# A nanobody against receptor-like protein kinase 2

Target, receptor-like protein kinase 2 from the 50 kb inversion clade: MAAGNVYSFGVILLELLTGKPAVTDGMELVKWVLSNPTNQDYILDFNVSRTSEAIRNHMLAILNIALVCVSTSPEARPTMKSVLEMLLNTR

Starting nanobody, numbered sequentially like the target: QVQLQESGGGLVQPGGSLRLSCAASGSISSRYYAGWYRQAPGKQREPVAISSGSGVTTYAEPVKGRFTISRDNAQNKVYLQMNSLKPEDTAVYYCWLLAARSGEASWGQGTQVTVSS

Structure prediction before any mutation:
């Protein structure tokens, strides 16, 4: 599948992880997420991440996947097969 | 943009181990996501291991339990320990950093890993 579909999936993951809607093509959300690399609790949807440390850690592992999906370099974006394999591995 | 140089690739027998190193030309503090990708012949470059700035790791299913990413921010290095290597792991391995502030990715030139008897 084309690299653009993986990007769109990555934006959806970011919406779910942050609880924030993506506007336009998700560029503002991606920029906002990237501006907080050392305080990732700040960007996660607090209503979900606060429920347990295990849930928070799973959200952070999924955040890693989302960030490669929204890479500005299409060649760095994984295939959807790789994305699903990584997602299954976060449990 | 930070420049990256991989080392540690080579030829190894099935079941063997290799440790890849990636030296960065500048600080790779917690403001960088770091990772390793690989590209096998005829295939797309795909991530195998990712580490967030805070040290949270994510692995591709085929390598979990066998590969370990680590980082040494004081020495500006990223490592990939590869154990129990299989012929399917044969690929060029690329170090990768994502600069958090800019969203820009930096890539190394790659190091060949060949797993063959």
């Amino acid at each position: 599948m084309a690299a653009g579909n993986v990007y769109s999936f990555g934006v959806i993951l970011l919406e779910l992880l942050t609880g924030k809607p993506a506007v336009t093509d998700g560029m503002e959300l991606v920029k906002w997420v990237l501006s907080n690399p050392t305080n990732q609790d700040y960007i996660l949807d607090f209503n979900v991440s606060r429920t347990s440390e295990a849930i928070r850690n799973h959200m952070l592992a999924i955040l890693n996947i989302a960030l490669v999906c929204v890479s500005t370099s299409p060649e760095a974006r994984p295939t959807m097969k790789s994305v699903l394999e990584m997602l299954l591995n976060t449990r | 943009q930070v420049q990256l140089q991989e080392s540690g690739g080579g030829l190894v027998q099935p079941g063997g181990s290799l440790r890849l190193s990636c030296a960065a030309s500048g600080s790779i503090s917690s403001r960088y996501y770091a990772g390793w990708y690989r590209q096998a012949p005829g295939k797309q470059r795909e991530p195998v291991a990712i580490s967030s700035g805070s040290g949270v790791t994510t692995y591709a299913e085929p390598v979990k339990g066998r590969f370990t990413i680590s980082r040494d921010n004081a020495q500006n290095k990223v490592y990939l320990q590869m154990n129990s290597l299989k012929p399917e792991d044969t690929a060029v391995y690329y170090c990768w950093l994502l600069a958090a502030r800019s969203g820009e990715a930096s890539w190394g030139q790659g190091t060949q890993v060949t797993v063959s008897s």

All structures and outcomes here are computed predictions, untested by experiment.

## Step 1: Y33F, I50R, T58A and Y59N

In the binder's CDR1, Y33 hydrogen-bonds to target Q40 and rests against L67. In CDR2, I50 lies against target N64 and V68, T58 hydrogen-bonds to N64 and the A61 backbone while touching I65, and the Y59 backbone bonds to N89.

Given these replacements, predicted binding drops sharply, and the starting design remains the incumbent, the best so far. No reliable pose emerges. Lost hydroxyls or a bulky charge beside target V68 could each be responsible.

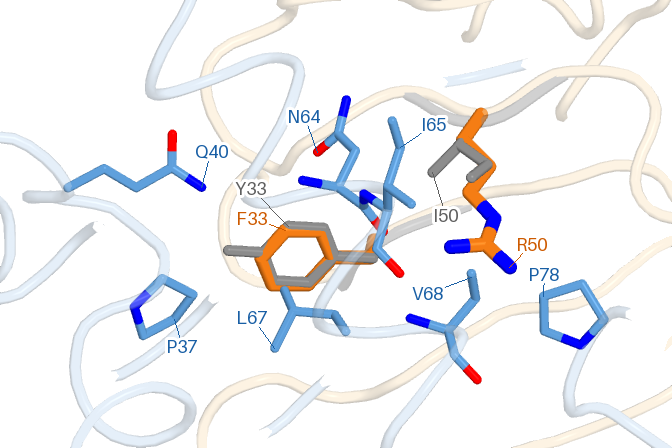
Y33F and I50R overlaid on the earlier pose near target Q40, N64 and V68, with old side chains gray, new ones orange and target residues blue. The close-ups each come from a single predicted structure, whose polar contacts are dashed; the text counts only contacts that most of the models share.

## Step 2: A100S

A100, in CDR3, sits against target P37. Introducing A100S is expected to leave binding about the same, and the incumbent stays. Serine keeps the proline contact, and its hydroxyl apparently adds nothing useful.

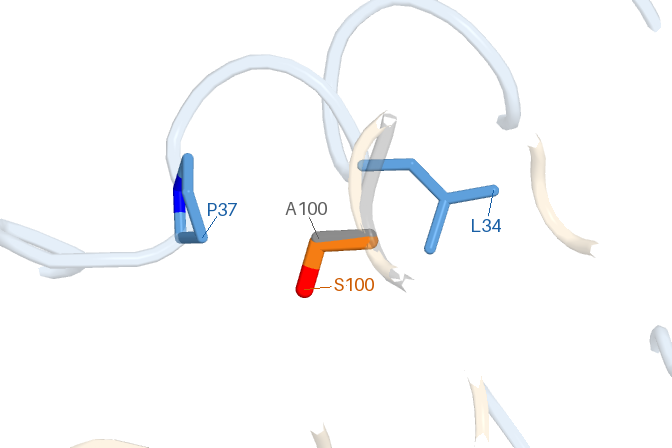
A100S beside target L34 and P37.

## Step 3: I50H and Y59M

I50 covers target N64 and V68, while Y59 reaches N89 through its backbone. Modelled engagement of the target by this variant wanes greatly, leaving no dependable pose, and the incumbent stands. A polar ring may fit poorly against target V68, although the methionine could also be at fault.

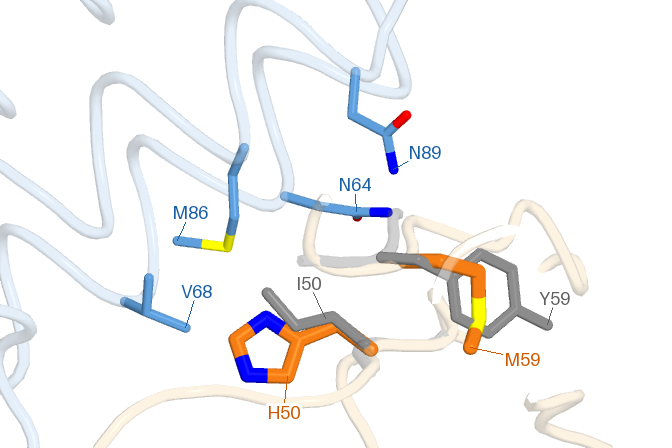
I50H and Y59M overlaid on the earlier pose, with target N64, V68, M86 and N89.

## Step 4: Y33H, S52A, Y59N and G103I

Y33 contacts target Q40 and L67, and the Y59 backbone bonds to N89. S52 in CDR2 only grazes target Q40 and N64, as G103 in CDR3 does L34 and T72.

Predicted binding falls steeply with this set, which is discarded. The complex is too uncertain to reveal a cause, though histidine may be too short to stand in for Y33.

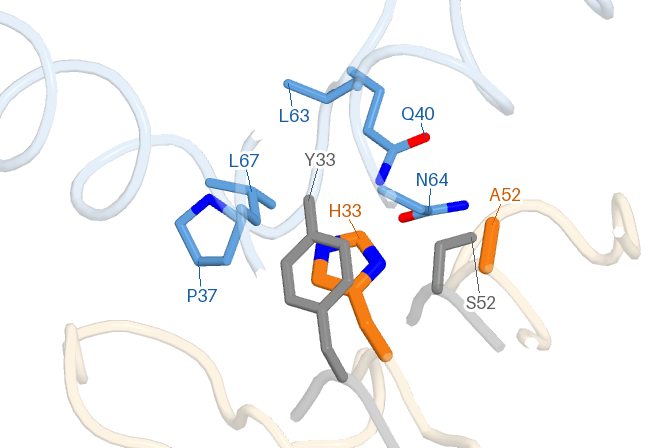
Y33H and S52A near target Q40, N64 and L67.

## Step 5: T58L

T58 hydrogen-bonds to target N64 and the A61 backbone, and leans on I65. Introducing T58L is predicted to lower binding greatly, so threonine stays. The variant has no convincing pose. Leucine is larger and lacks a hydroxyl, so either crowding or lost hydrogen bonding could explain this.

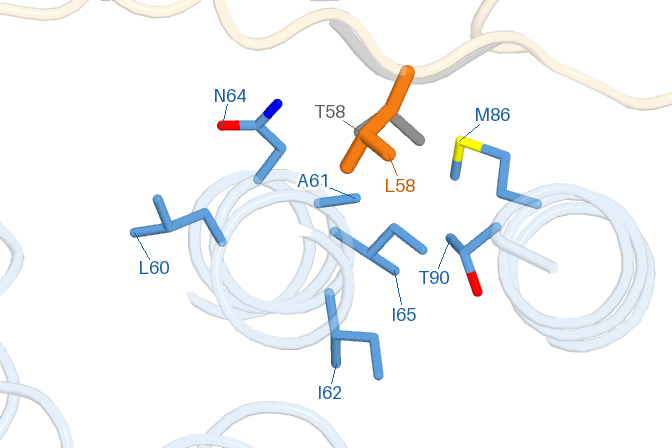
T58L overlaid on the earlier pose among target A61, N64 and I65.

## Step 6: T58V

Valine closely matches the shape of T58, with a methyl in place of the hydroxyl that faces target A61 and N64. Computed engagement again wanes sharply, without a credible pose, and the incumbent holds. Since size hardly changes, the hydroxyl is probably what matters: without it, polar groups on the target helix would be covered but left unpartnered.

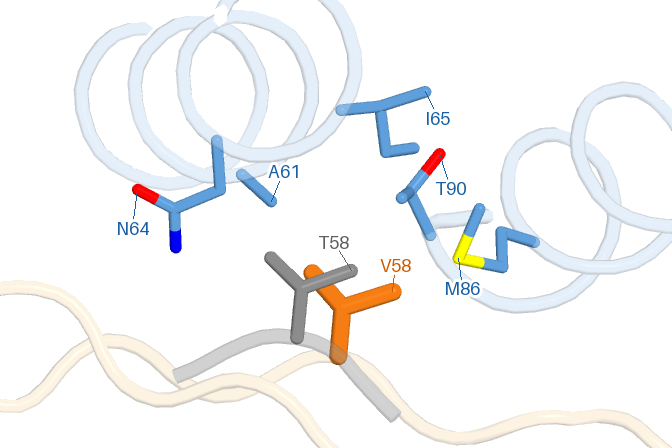
T58V beside target A61, N64 and I65.

## Step 7: A105E

A105, in CDR3, has no consistent contact with the target. Given A105E, predicted binding rises, and the variant becomes the incumbent. The glutamate hydrogen-bonds to S71 in a target loop. Its length and accepting oxygens probably let it reach a partner unavailable to alanine.

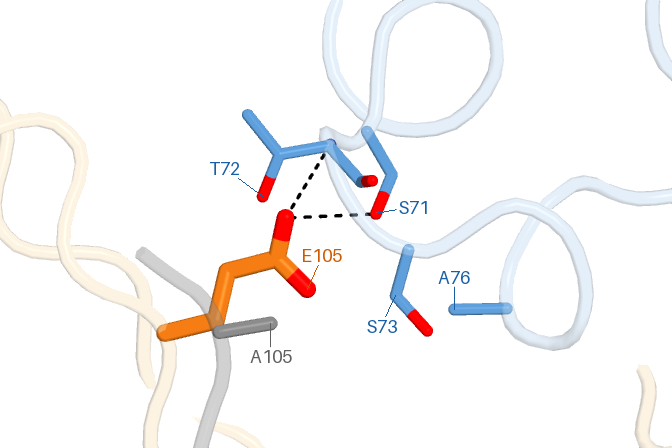
A105E near target S71, T72, S73 and A76.

## Step 8: R31S and E105Q

R31, in CDR1, lies against target P37, and E105 bonds to S71. Introducing both replacements is expected to lower binding, and neither is kept. S31 scarcely reaches the proline, while Q105 still bonds to target S71. Reduced packing may be the cost, or a neutral amide may be a weaker acceptor than a carboxylate.

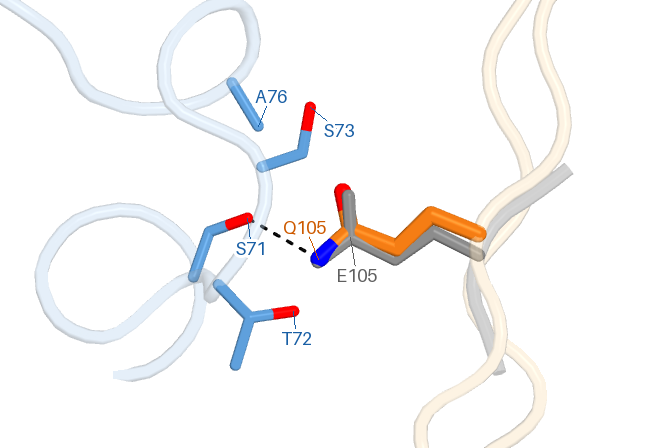
E105Q near target S71, T72, S73 and A76.

## Step 9: V56I, A99N, A100T and E105Q

V56, in CDR2, rests on target L60 and A61 and bonds to N64 through its backbone. A99 has no regular partner, A100 now only brushes target L34, and E105 bonds to S71. Modelled engagement by this variant wanes, so the incumbent is retained.

I56 and Q105 preserve the earlier contacts, N99 finds none, and T100 meets target P37. Elsewhere, binder Y33 gains contact with N64 and the binder A60 backbone bonds to N89, but R31 leaves P37 and R101 loses its backbone bond to L34. Shifted binder loops or the missing charge at 105 may outweigh the gains.

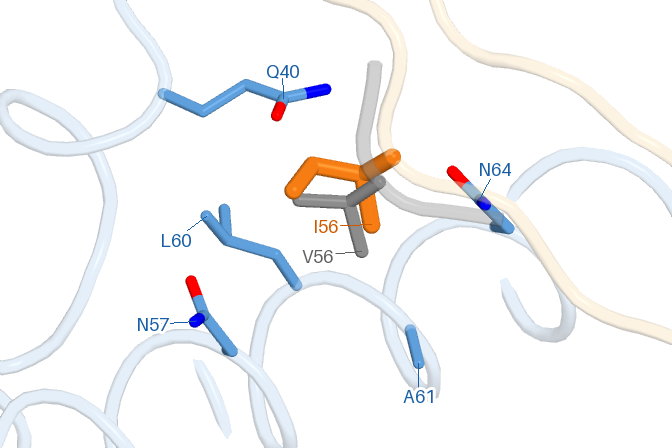
V56I near target N57, L60, A61 and N64.

## Step 10: S54Y and G103M

S54, in CDR2, hydrogen-bonds to target Q40, and G103 skims L34. With these replacements, predicted binding drops, and the pair is set aside. Y54 settles against target T38 without the Q40 bond, and M103 lies on K31 and L34. The added packing may not repay the lost bond or the glycine's flexibility.

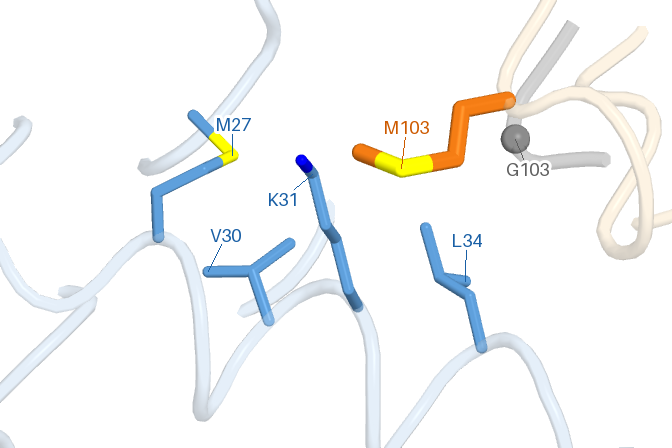
G103M near target M27, V30, K31 and L34.

## Step 11: S54Q

Here the serine that bonds to target Q40 is replaced alone. Introducing S54Q is predicted to leave binding roughly intact, and the incumbent is unchanged. Glutamine bonds to the target T38 backbone instead, apparently an even exchange.

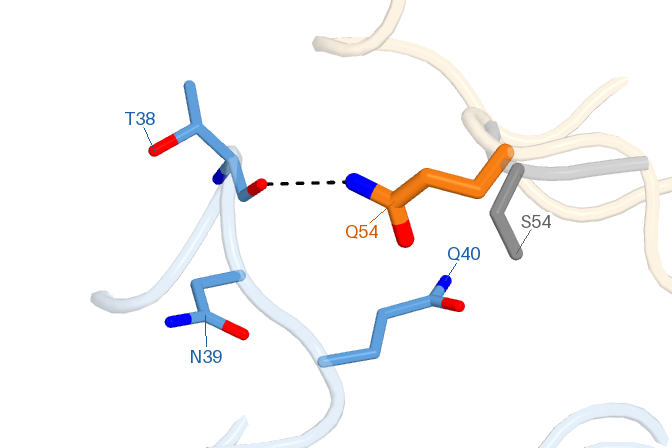
S54Q beside target T38, N39 and Q40.

## Step 12: R31K, S54F, T58I and A100P

R31 touches target P37, S54 bonds to Q40, and A100 grazes L34. T58 bonds to target A61 and N64 and rests against I65 and M86.

Computed engagement wanes greatly, no trustworthy pose remains, and the set is rejected. Losing the T58 hydroxyl is a likely contributor, given step 6, and proline may also constrain CDR3.

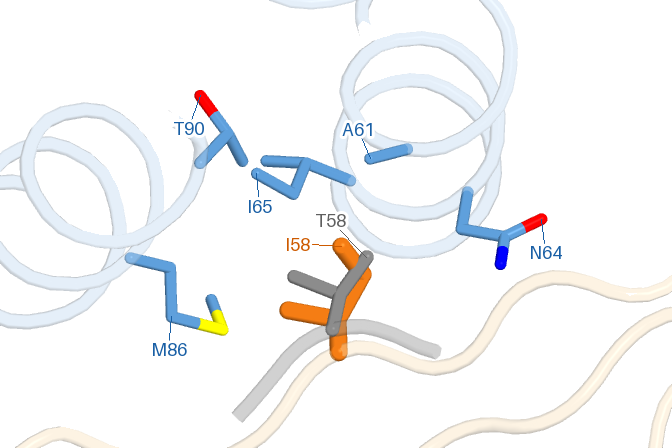
T58I among target A61, N64, I65 and M86.

## Step 13: Y33F, S52Y, T58F and L98R

In the incumbent, Y33 rests on target L67 without its earlier Q40 bond. S52 brushes target Q40 and N64, T58 bonds to A61 and N64, and L98 in CDR3 lies against L34.

Predicted binding drops steeply, and the incumbent stays. With no settled pose the cause is uncertain, but rings at 52 and 58 could crowd the target helix, and the T58 hydroxyl is again missing.

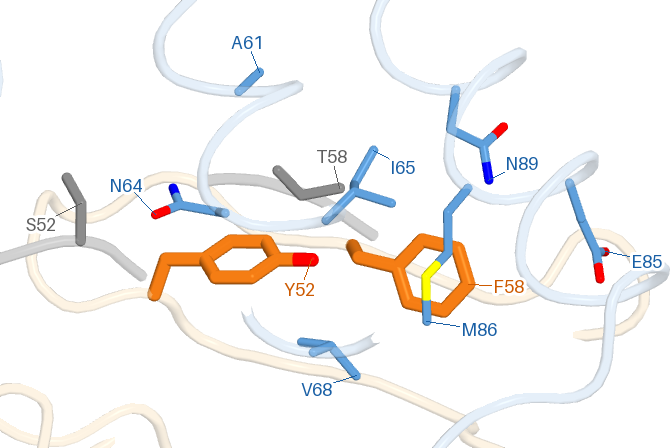
T58F and S52Y near target A61, N64, I65 and M86.

## Step 14: Y33H, S52T, G53E and A100L

Y33 lies on target L67. The others make only glancing contact with the target: S52 with Q40 and N64, G53 with Q40, and A100 with L34.

Introducing this set is expected to lower binding greatly, and it is dropped. No reliable pose shows why, although Y33H also appears in step 4, and replacing G53 may strain CDR2.

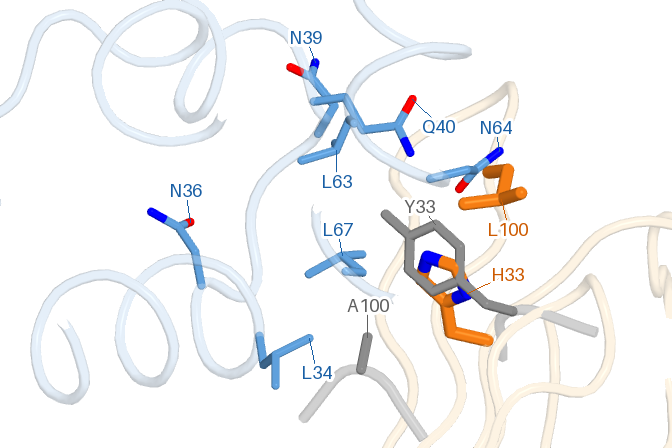
Y33H and A100L near target L34, Q40, N64 and L67.

## Step 15: Y33R and V56I

Y33 contacts target L67, while V56 covers L60 and A61 and bonds to N64 through its backbone. Modelled engagement by this variant intensifies, making it the incumbent.

R33 keeps the contact with target L67 and adds a hydrogen bond to N64. I56 retains valine's contacts and extends to target N57. Binder T58 also settles against N64, while R31 leaves P37. Arginine plausibly suits this mixed surface, offering a hydrocarbon stem to leucine and a donor tip to asparagine, but the two replacements cannot be credited separately.

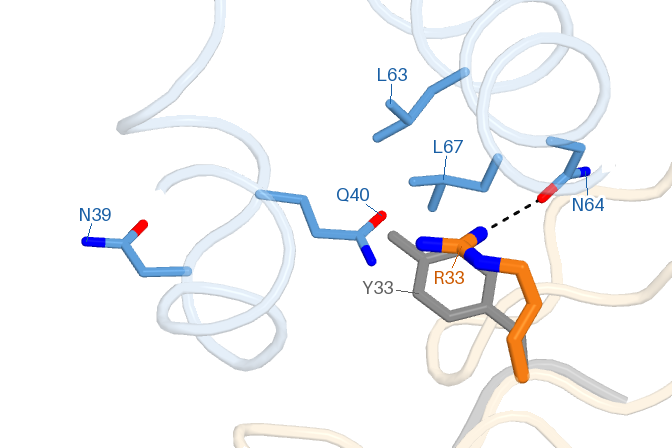
Y33R near target Q40, L63, N64 and L67.

## Step 16: I50V, S52G, T58I and R101H

I50 covers target N64 and V68, S52 grazes N64, and T58 bonds to A61 and N64. The backbone of R101, in CDR3, bonds to that of target L34. Given these replacements, predicted binding drops, and the incumbent stands.

This time a pose survives without threonine. I58 rests on target A61, N64 and I65 but makes no hydrogen bonds, G52 still grazes N64, and H101 loses the L34 bond. Binder V50 and W96 both lose contact with target V68, although P47 gains it. Lost bonds and poorer coverage of V68 probably both contribute.

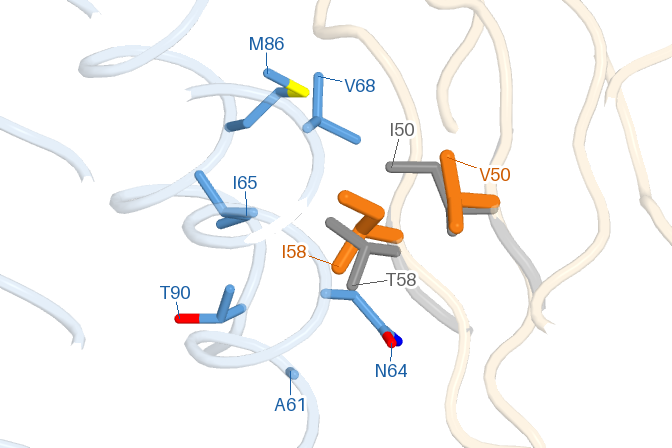
T58I and I50V near target A61, N64, I65 and V68.

## Step 17: S30T, I50L, S54F and Y59L

S30, in CDR1, has no lasting target contact, and by now neither does S54. I50 lies against target N64 and V68, and Y59 only skims M86 and N89. Introducing these replacements is predicted to raise binding, and the variant becomes the incumbent.

T30 brushes target P37, L50 keeps isoleucine's partners, F54 lies across T38 and Q40, and the L59 backbone bonds to N89. Binder W107 gains contact with target E75, while K64 loses its bond to N89, and T58 and L98 lose packing against N64 and L34 respectively. The ring may help because it now adds surface without sacrificing a serine bond, though no replacement is isolated.

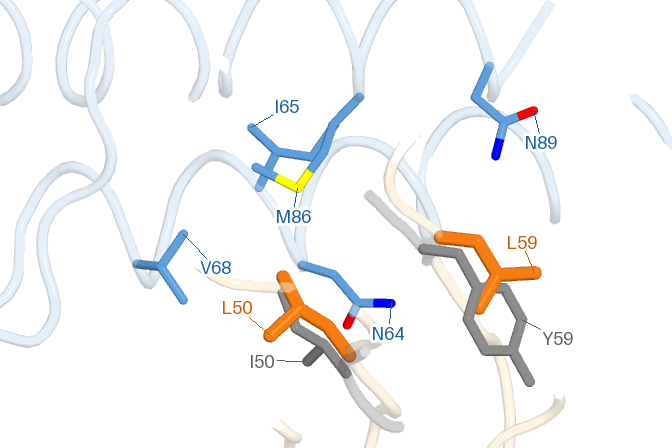
I50L and Y59L near target N64, V68, M86 and N89.

## Step 18: R33F

R33 now hydrogen-bonds to target Q40 and N64 and lies along L63 and L67. Computed engagement by the R33F variant wanes sharply, with no believable pose, so arginine stays. Phenylalanine could cover the leucines but cannot bond to the amides, which suggests that this site needs polar reach as well as packing.

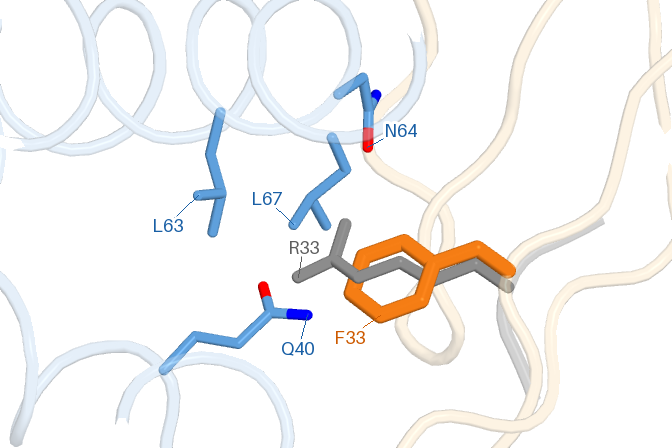
R33F among target Q40, L63, N64 and L67.

## The resulting design

The best design overall comes from step 17 and carries S30T, Y33R, I50L, S54F, V56I, Y59L and A105E. Its predicted binding is far better than that of the start, with moderate confidence in the modelled interface.

Final nanobody: QVQLQESGGGLVQPGGSLRLSCAASGSISTRYRAGWYRQAPGKQREPVALSSGFGITTLAEPVKGRFTISRDNAQNKVYLQMNSLKPEDTAVYYCWLLAARSGEESWGQGTQVTVSS

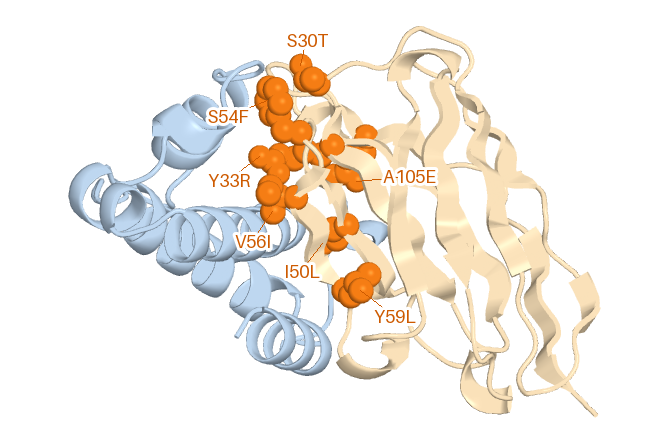
The final complex, with the target pale blue, the binder pale orange and side chains that differ from the start as orange spheres.

## What the target wants

The predictions favor a binder that combines packing with hydrogen bonds along the target helix from N57 to V68. Binder position 58 prefers threonine, whose hydroxyl can serve target A61 and N64. Position 33 does best with arginine, which spans target L63 and L67 to reach Q40 and N64. Leucine or isoleucine at 50 covers target V68 alongside binder W96, and isoleucine or valine at 56 covers target L60 and A61.

Around this core, the models favor glutamate at binder position 105, facing target S71. Position 54 accepts serine or glutamine, and the best design places phenylalanine there against target T38 and Q40. Position 100 tolerates alanine or serine. The binder's framework residues Y37, E46, P47 and W107, never varied, contact target A76, S82, P78 and neighboring residues.

The clearest things to avoid are a nonpolar side chain at binder position 58 and phenylalanine at 33. Histidine at 33, and arginine or histidine at 50, are also suspect, although they appear only alongside other replacements.